# An antibody Fv against a response regulator receiver domain

An aspartate on one of the target's helices lay at the heart of the site, surrounded by tyrosines from both antibody chains. It belonged to a response regulator receiver domain-containing protein from Alphaproteobacteria.

Target: MPDLLSALRGRRILVVEDEYMMADDLQYDLEKAGAKVVGPVPSVADALRLLATEDAIDGAILDVNLRGEKAYPVADVLRDRGIPFVLATGYEQWALPGAYKDVPRCEKPVDLRHLARTLFG

Starting Fv: VH: QVQLVQSGAEVKKPGSSVKVSCKASGGDFELSNFHWVRQAPGQGLEWIGRIWPILDSINYNQKFKGRATITADKSTSTAYMELSSLRSEDTAVYYCARNDLTAYYFFHYWGQGTLVTVSS VL: QIQLTQSPSSLSASVGDRVTITCSASSSDGDVYWYQQKPGKAPKAWIYYGDELQSGVPSRFSGSGSGTDYTLTISSLQPEDFATYYCQQYYGGLATFGGGTKVEIK

A model of the two together, with the target as the first chain:
């Protein structure tokens, strides 16, 4: 059986998550799977600064809500650059703009096999 | 509070150049896109180009390639658009516009406009 | 590349009328945004991502659509809504505006 987690090995993954403990847990899990985490960063502004300076990002996971900000500006840049990404949402967050209704979603807490399949499978 | 204040109206002869300034206050200058849009009398809106100052990343409408030069000065939080080889059909109001961090490609804030009149 | 066809180019309506404006994009990959402009004034940000109202926009305005076909609807036209409305798409580093729809008093 192919190991879905092996698709993460060596990949550079941007993590945008404002909840400190969730960001730390996701970073730990991704690094344990062999990925390199870009960030994590807690805000739209910080994510855009990283995207301006980082040369190679293979995929991203974005929390839709970042302390009252929507992550859509980050998603706009990722889409323009052809970087695959998923939107991490809470159970109550179902209403996405039409532009993002077909973007893959992950429920929290993030399942790394689902993430790997969605980004790279 | 975000504001965009543009330089004053200009009257130019054909063949000359004009440089319009757009002084930004509020928000994060380097992370915003600054767009230039013109509107000839009685006509619709026409996008000229944009700059993203953190990278000096610039895109132009093909129509203006070779004539428009968009720049930004981070130290004064000012964006500029220079249009060369002016013709009478370049007579228009020139607007600068800026996004905020809610939507990267949406023109949230607009300057007051700068009338450029090209006449012989 | 991107072409936006906005219709109608103008319309006449009375206060209280329901108004629908359409915008058809040549590409489904970009987002659609809307602006309101009154004579002698700069455009105002109105609707983003096709259906999200900018702060301060009255709830009688709505946007809808996906892919290539988008609409702006005013459920009950008010005197302050007489203006020109522009759609805009941004894709591949380029922005394009529709030709505009002038909403006039009947």
């Amino acid at each position: 059986m192919p190991d879905l987690l092996s698709a993460l090995r060596g990949r550079r993954i941007l993590v945008v998550e404002d909840e400190y403990m969730m960001a730390d847990d996701l970073q730990y899990d991704l690094e344990k799977a062999g990925a390199k985490v870009v960030g994590p960063v807690p805000s739209v502004a910080d994510a855009l600064r990283l995207l301006a300076t980082e040369d190679a990002i293979d995929g991203a996971i974005l929390d839709v809500n970042l302390r009252g900000e929507k992550a859509y500006p980050v998603a706009d840049v990722l889409r323009d650059r052809g970087i695959p990404f998923v939107l991490a949402t809470g159970y109550e967050q179902w209403a996405l703009p039409g532009a993002y209704k077909d973007v893959p979603r992950c429920e929290k807490p993030v399942d790394l096999r689902h993430l790997a399949r969605t980004l790279f499978g | 509070q975000v504001q965009l204040v543009q330089s004053g109206a200009e009257v130019k002869k054909p063949g000359s150049s004009v440089k319009v300034s757009c002084k930004a206050s509020g928000g994060d200058f380097e992370l915003s896109n600054f767009h230039w849009v013109r509107q000839a009398p009685g006509q619709g809106l026409e996008w000229i180009g944009r700059i993203w100052p953190i990278l000096d990343s610039i895109n132009y409408n093909q129509k203006f390639k070779g004539r428009a030069t968009i720049t930004a000065d981070k130290s004064t939080s000012t964006a500029y658009m220079e249009l060369s080889s002016l013709r009478s059909e370049d007579t228009a109001v020139y607007y600068c516009a800026r996004n905020d961090l809610t939507a990267y490609y949406f023109f949230h804030y607009w300057g007051q406009g700068t009338l450029v009149t090209v006449s012989s | 590349q991107i072409q936006l066809t906005q219709s109608p180019s103008s319309l006449s309506a009375s206060v209280g009328d329901r108004v629908t404006i359409t915008c058809s994009a040549s590409s489904s990959d970009g987002d659609v945004y809307w602006y309101q402009q009154k004579p002698g004034k700069a455009p105002k940000a109105w609707i983003y991502y096709g259906d999200e109202l900018q702060s301060g926009v009255p709830s009688r305005f709505s946007g809808s659509g996906s892919g290539t076909d988008y609409t702006l609807t005013i459920s009950s036209l008010q005197p302050e809504d007489f203006a020109t409305y522009y759609c805009q798409q941004y894709y591949g580093g380029l922005a394009t505006f529709g030709g505009g729809t002038k909403v006039e008093i009947k």

All structures and effects on binding came from computation, not experiment. Heavy- and light-chain residues carry the prefixes H: and L:, target residues carry none, and numbering is sequential along each chain.

At the outset, H:Tyr104, H:Tyr105 and L:Tyr49 converged on that aspartate, Asp76. CDR-H1 and CDR-H2 lay along the helix bearing Ala45, Leu48, Arg49 and Ala52, while the light chain reached the loop from Pro97 to Tyr100. Each trial modified the incumbent, the best design so far.

## 1. H:Tyr104 to Trp and L:Asp51 to Ala

H:Tyr104 rested against Pro73, Asp76 and Val77, its backbone hydrogen-bonded to Asp76; L:Asp51 had no lasting contact. Following both mutations, the Fv was predicted to bind about as tightly as the incumbent, which stayed.

The pose shifted. Tryptophan reached Leu48 but lost the backbone bond, H:Leu31 left Leu48, and L:Asp31 gained a hydrogen bond to the Gly98 backbone. Gains and losses may have cancelled.

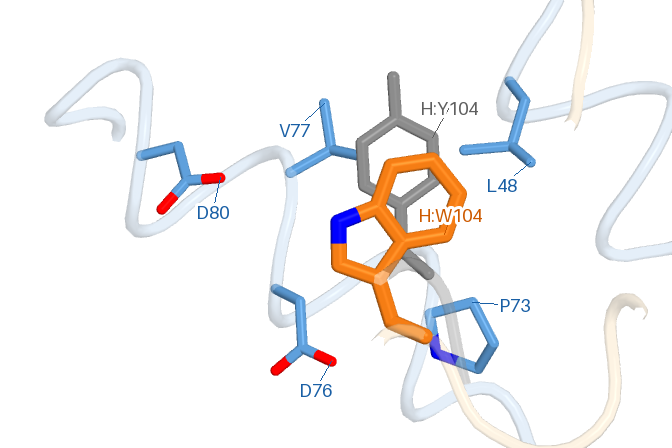
H:Tyr104 to Trp, with the old side chain gray, the new one orange, and target residues Leu48, Pro73, Asp76, Val77 and Asp80 blue. Only one of the repeated predictions is pictured each time, with dashes for its possible hydrogen bonds; the text follows the consensus of the predictions, so the two can differ.

## 2. H:Leu55 to Ala and L:Tyr49 to Lys

H:Leu55 touched Ala52, while L:Tyr49 lay among Tyr72, Pro97, Tyr100 and its hydrogen-bond partner Asp76. Predicted binding after these mutations was reduced, and both were discarded.

Alanine still reached Ala52. Lysine formed a salt bridge with Asp76, touched Ala99 and hydrogen-bonded to Tyr100, but left Tyr72 and Pro97. An ion pair perhaps could not replace the ring's packing, although neither mutation was tested alone.

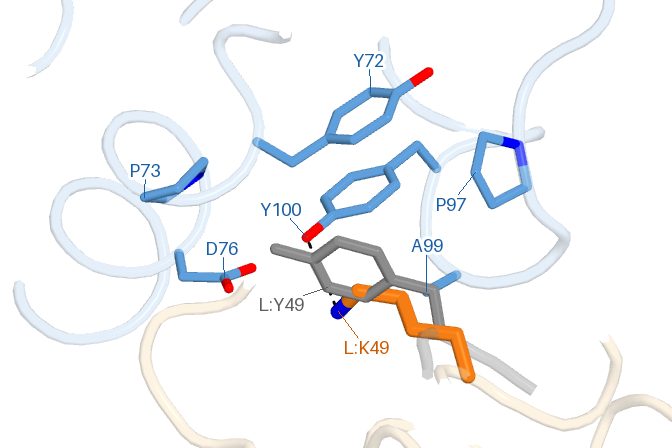
L:Tyr49 to Lys among Tyr72, Asp76, Pro97, Ala99 and Tyr100.

## 3. H:Asp28 to Glu and H:Leu31 to Asn

H:Asp28 formed a salt bridge with Arg49, and H:Leu31 covered Ala45, Leu48 and Arg49. For the double mutant, computed association was strongly disfavored relative to the incumbent, which remained.

No reliable pose emerged, so new contacts could not be assigned. A polar amide on a largely nonpolar patch was a plausible but unproven cause.

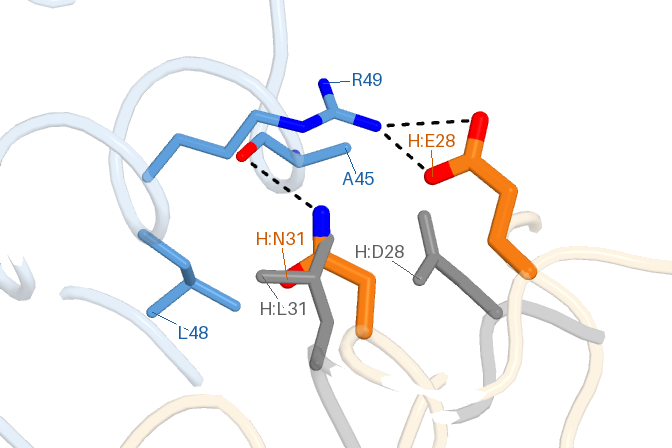
H:Asp28 to Glu and H:Leu31 to Asn, with Ala45, Leu48 and Arg49.

## 4. H:Thr102 to Glu and L:Asp31 to Ser

H:Thr102 grazed Pro73. L:Asp31 paired with Arg79 and touched Ala99, but sat near the like charge of Asp76. The mutations were predicted to roughly preserve affinity and were not adopted.

Neither new residue held a contact, though H:Leu55 gained Val77. Relief of repulsion may have offset the lost salt bridge.

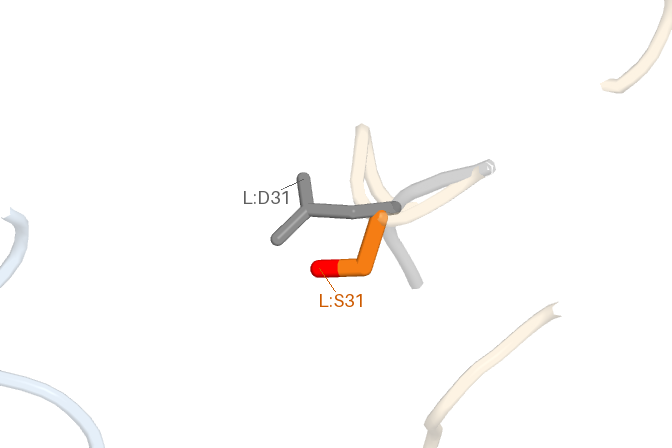
L:Asp31 to Ser, with the old binder laid onto the new pose and no target residue near enough to draw.

## 5. H:Tyr104 to Leu

This CDR-H3 tyrosine spanned Pro73, Asp76 and Val77. Following the mutation, the Fv was expected to bind more tightly, and it became the incumbent.

Leucine gave up Val77 but kept Pro73, Asp76 and the backbone hydrogen bond. L:Tyr49 gained Ala99 and L:Asp51 bonded to the Gly98 backbone, while H:Leu31 left Leu48. A side chain smaller than tyrosine or tryptophan may have let the light chain settle against the loop.

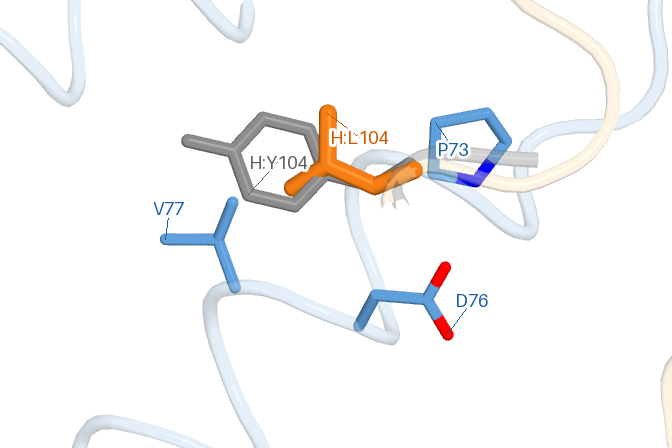
H:Tyr104 to Leu beside Pro73, Asp76 and Val77.

## 6. H:Ala103 to Tyr

The neighboring alanine only brushed Pro73 and Asp76. Modelled binding after the mutation was weaker, so alanine stayed.

Tyrosine found no stable partner, and the pose moved. New packing appeared at Leu48 and Val77, but H:Leu31 lost Arg49, H:Ile54 lost Ala52, and H:Leu104 lost its backbone bond. The added bulk apparently unseated the Fv.

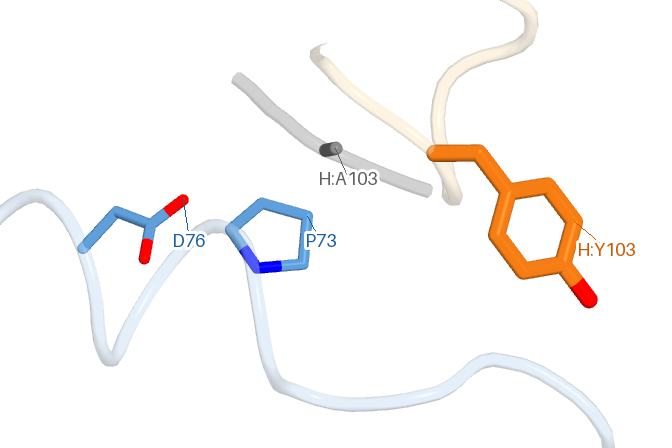
H:Ala103 to Tyr, with Pro73 and Asp76.

## 7. H:Ile54 to Trp

In CDR-H2, H:Ile54 leaned on Arg49 and Ala52. With tryptophan there, predicted association was strongly disfavored, and the incumbent stood.

The indole kept Ala52 but lost Arg49, while H:Tyr105 picked up a hydrogen bond to Asp80. A broad, rigid ring probably fitted this helix poorly, though the contacts hardly explained so large a decline.

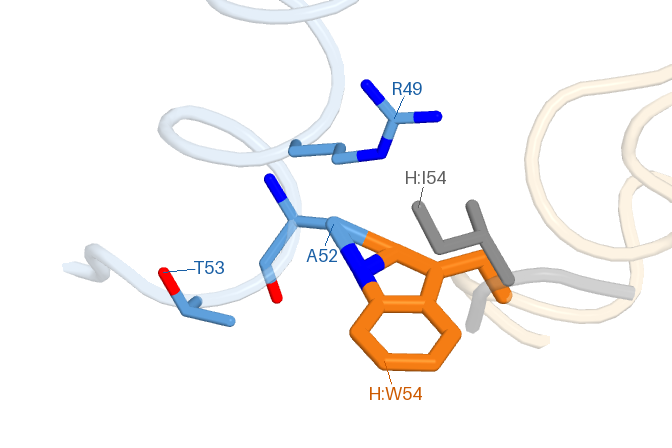
H:Ile54 to Trp near Arg49, Ala52 and Thr53.

## 8. L:Gly50 to Ile

This CDR-L2 glycine made no persistent contact. Its mutation was predicted to enhance affinity and was carried forward alongside H:Leu104.

Isoleucine settled against Gly98 and Ala99, with no changes in contacts elsewhere. Such small residues leave a loop's backbone accessible, and covering it with a nonpolar side chain likely supplied the gain.

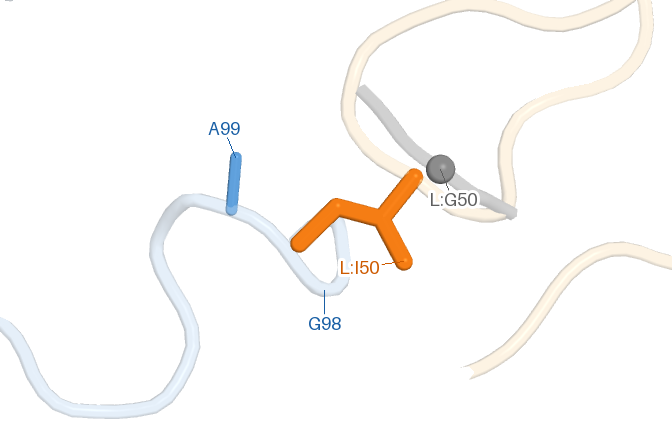
L:Gly50 to Ile beside Gly98 and Ala99.

## 9. H:Leu31 to His and L:Asp31 to Ile

H:Leu31 touched Ala45 and Arg49; L:Asp31 paired with Arg79 close to Asp76. Following these mutations, the Fv was predicted to bind less tightly, and neither was kept.

Histidine hydrogen-bonded to Arg49 but lost leucine's packing. The H:Asp28 salt bridge also vanished, as did the contacts of H:Ile54 with Ala52 and H:Leu101 with Val44. L:Ile31 met Arg79, Ala99 and Tyr100, and the L:Gly92 backbone bonded to Asp80. The heavy-chain losses suggested histidine as the cause without isolating it.

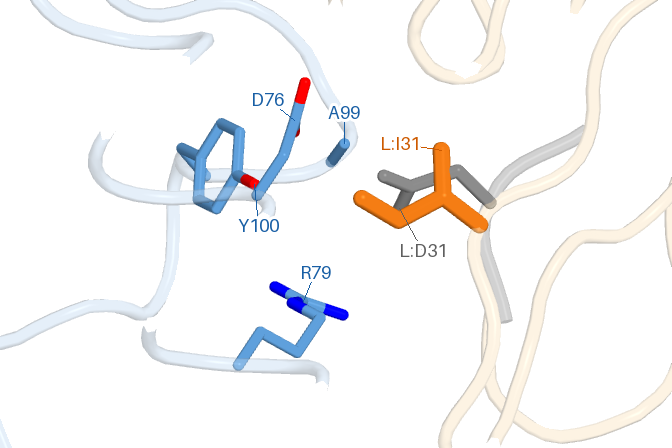
L:Asp31 to Ile among Asp76, Arg79, Ala99 and Tyr100.

## 10. H:Asp28 to Glu and H:Leu104 to Tyr

H:Asp28 paired with Arg49, and H:Leu104 sat against Pro73 and Asp76. Computed binding after the two mutations was reduced, leaving the incumbent in place.

Glutamate preserved the salt bridge, tyrosine regained Val77, and H:Tyr105 added packing against Asp80. These contacts did not explain the decline, but trial 5 pointed to the returning tyrosine.

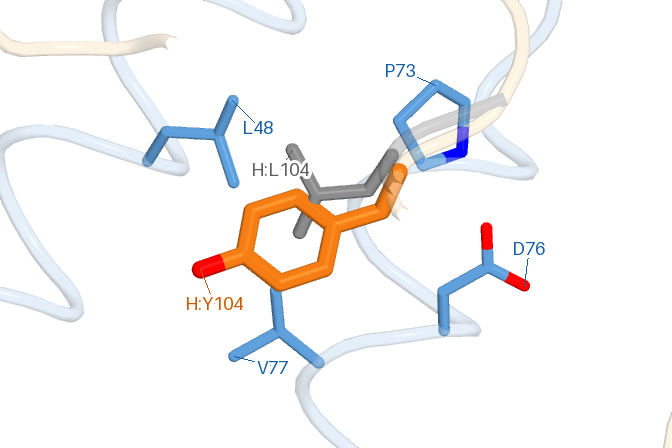
H:Leu104 to Tyr near Leu48, Pro73, Asp76 and Val77.

## 11. L:Asp31 to Ala

This CDR-L1 aspartate faced both the attraction of Arg79 and the repulsion of Asp76. For the alanine variant, predicted association was on par with the incumbent, which was retained.

Alanine merely skimmed Ala99. As with serine in trial 4, the salt bridge seemed dispensable, perhaps because the neighboring like charge cancelled its benefit.

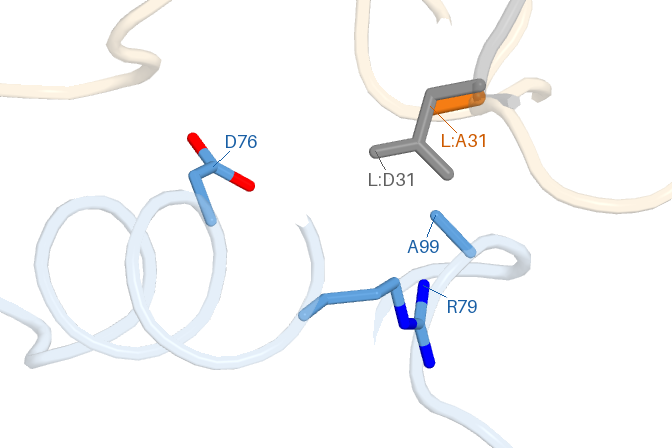
L:Asp31 to Ala, with Asp76, Arg79 and Ala99.

## 12. H:Leu55 to Ile and L:Gly93 to His

H:Leu55 contacted Ala52, and L:Gly93 in CDR-L3 scarcely reached Asp80. The pair was predicted to leave affinity about unchanged and was set aside.

Isoleucine kept Ala52. Histidine hydrogen-bonded to Asp80, and both it and H:Tyr105 pressed against that residue. The cost of stripping water from a carboxylate may have absorbed any gain.

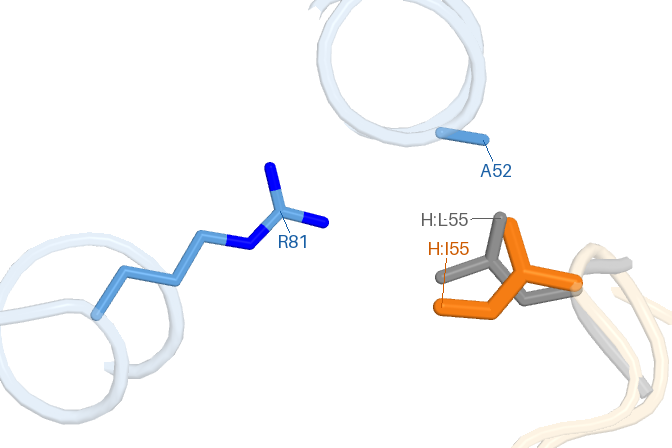
H:Leu55 to Ile near Ala52 and Arg81.

## 13. H:Tyr105 to Lys

H:Tyr105 lay against Asp76 and hydrogen-bonded to Asp80. Following the mutation, the Fv was expected to bind less tightly, so tyrosine remained.

Lysine still touched Asp76 and formed a salt bridge with Desp80, while H:Leu104 traded its packing against Asp76 for Leu48. Even beside these acidic residues, the ring's shape apparently mattered more than a complementary charge.

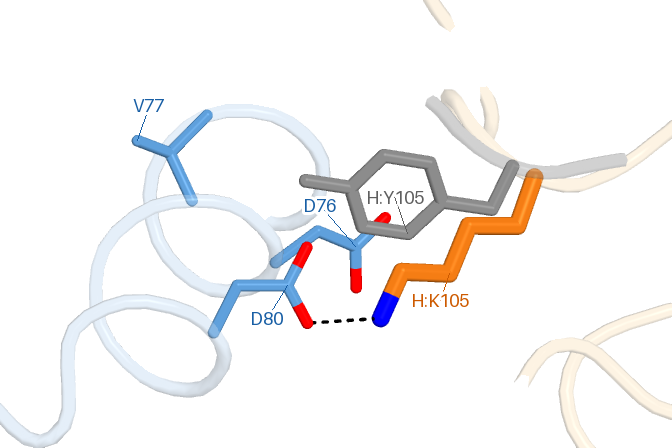
H:Tyr105 to Lys beside Asp76, Val77 and Asp80.

## 14. H:Ile54 to Leu and L:Gly92 to Lys

H:Ile54 contacted Arg49 and Ala52, while L:Gly92 grazed Asp80. Predicted binding after these mutations improved, and both entered the incumbent.

Leucine added Leu48 to isoleucine's contacts, and H:Glu30 gained a salt bridge with Arg49. Lysine, like glycine, hardly met Asp80. Moving the branch point at H:54 outward may have improved the fit, although the two mutations were not separated.

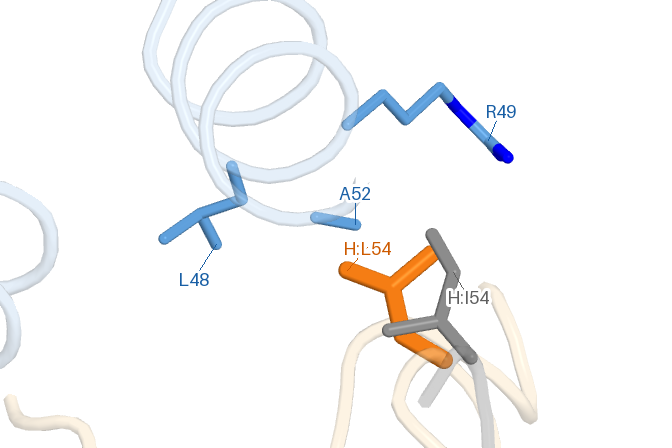
H:Ile54 to Leu beside Leu48, Arg49 and Ala52.

## What the predictions favored

The best design came from trial 14 and was predicted to bind far better than the start. It carried H:Ile54 to Leu, H:Tyr104 to Leu, L:Gly50 to Ile and L:Gly92 to Lys, and its interface was modelled with confidence.

Final Fv: VH: QVQLVQSGAEVKKPGSSVKVSCKASGGDFELSNFHWVRQAPGQGLEWIGRIWPLLDSINYNQKFKGRATITADKSTSTAYMELSSLRSEDTAVYYCARNDLTALYFFHYWGQGTLVTVSS VL: QIQLTQSPSSLSASVGDRVTITCSASSSDGDVYWYQQKPGKAPKAWIYYIDELQSGVPSRFSGSGSGTDYTLTISSLQPEDFATYYCQQYYKGLATFGGGTKVEIK

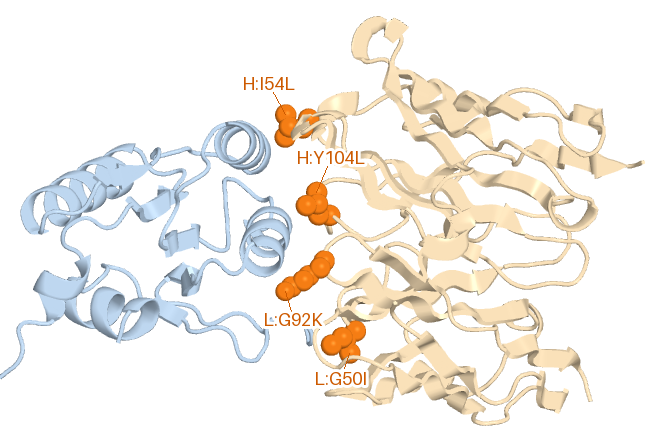
The whole final complex, with the target pale blue, the binder pale orange, and side chains that differ from the start as orange spheres.

Along the Arg49 helix, the predictions favored aliphatic side chains at H:31 and H:54, supported by H:Trp52, H:Leu55 and H:Leu101, with acidic residues at H:28 and H:30 pairing with the arginine.

Around Asp76, they favored leucine at H:104 with its backbone hydrogen bond intact, and tyrosines at H:105 and L:49; nearby, L:Tyr90 engaged Asp80. At the target loop, they favored nonpolar cover from L:Ile50, accompanied by the hydrogen bond from L:Asp51 to Gly98. The charge at L:31 appeared optional.

The changes to avoid were bulky rings at H:54 and H:103, aromatics at H:104, and lysine at H:105. On the weaker evidence of paired mutations, so were lysine at L:49 and polar residues at H:31. Despite its charges, this surface tended in the predictions to reward well-fitted packing over salt bridges gained at the expense of an aromatic ring.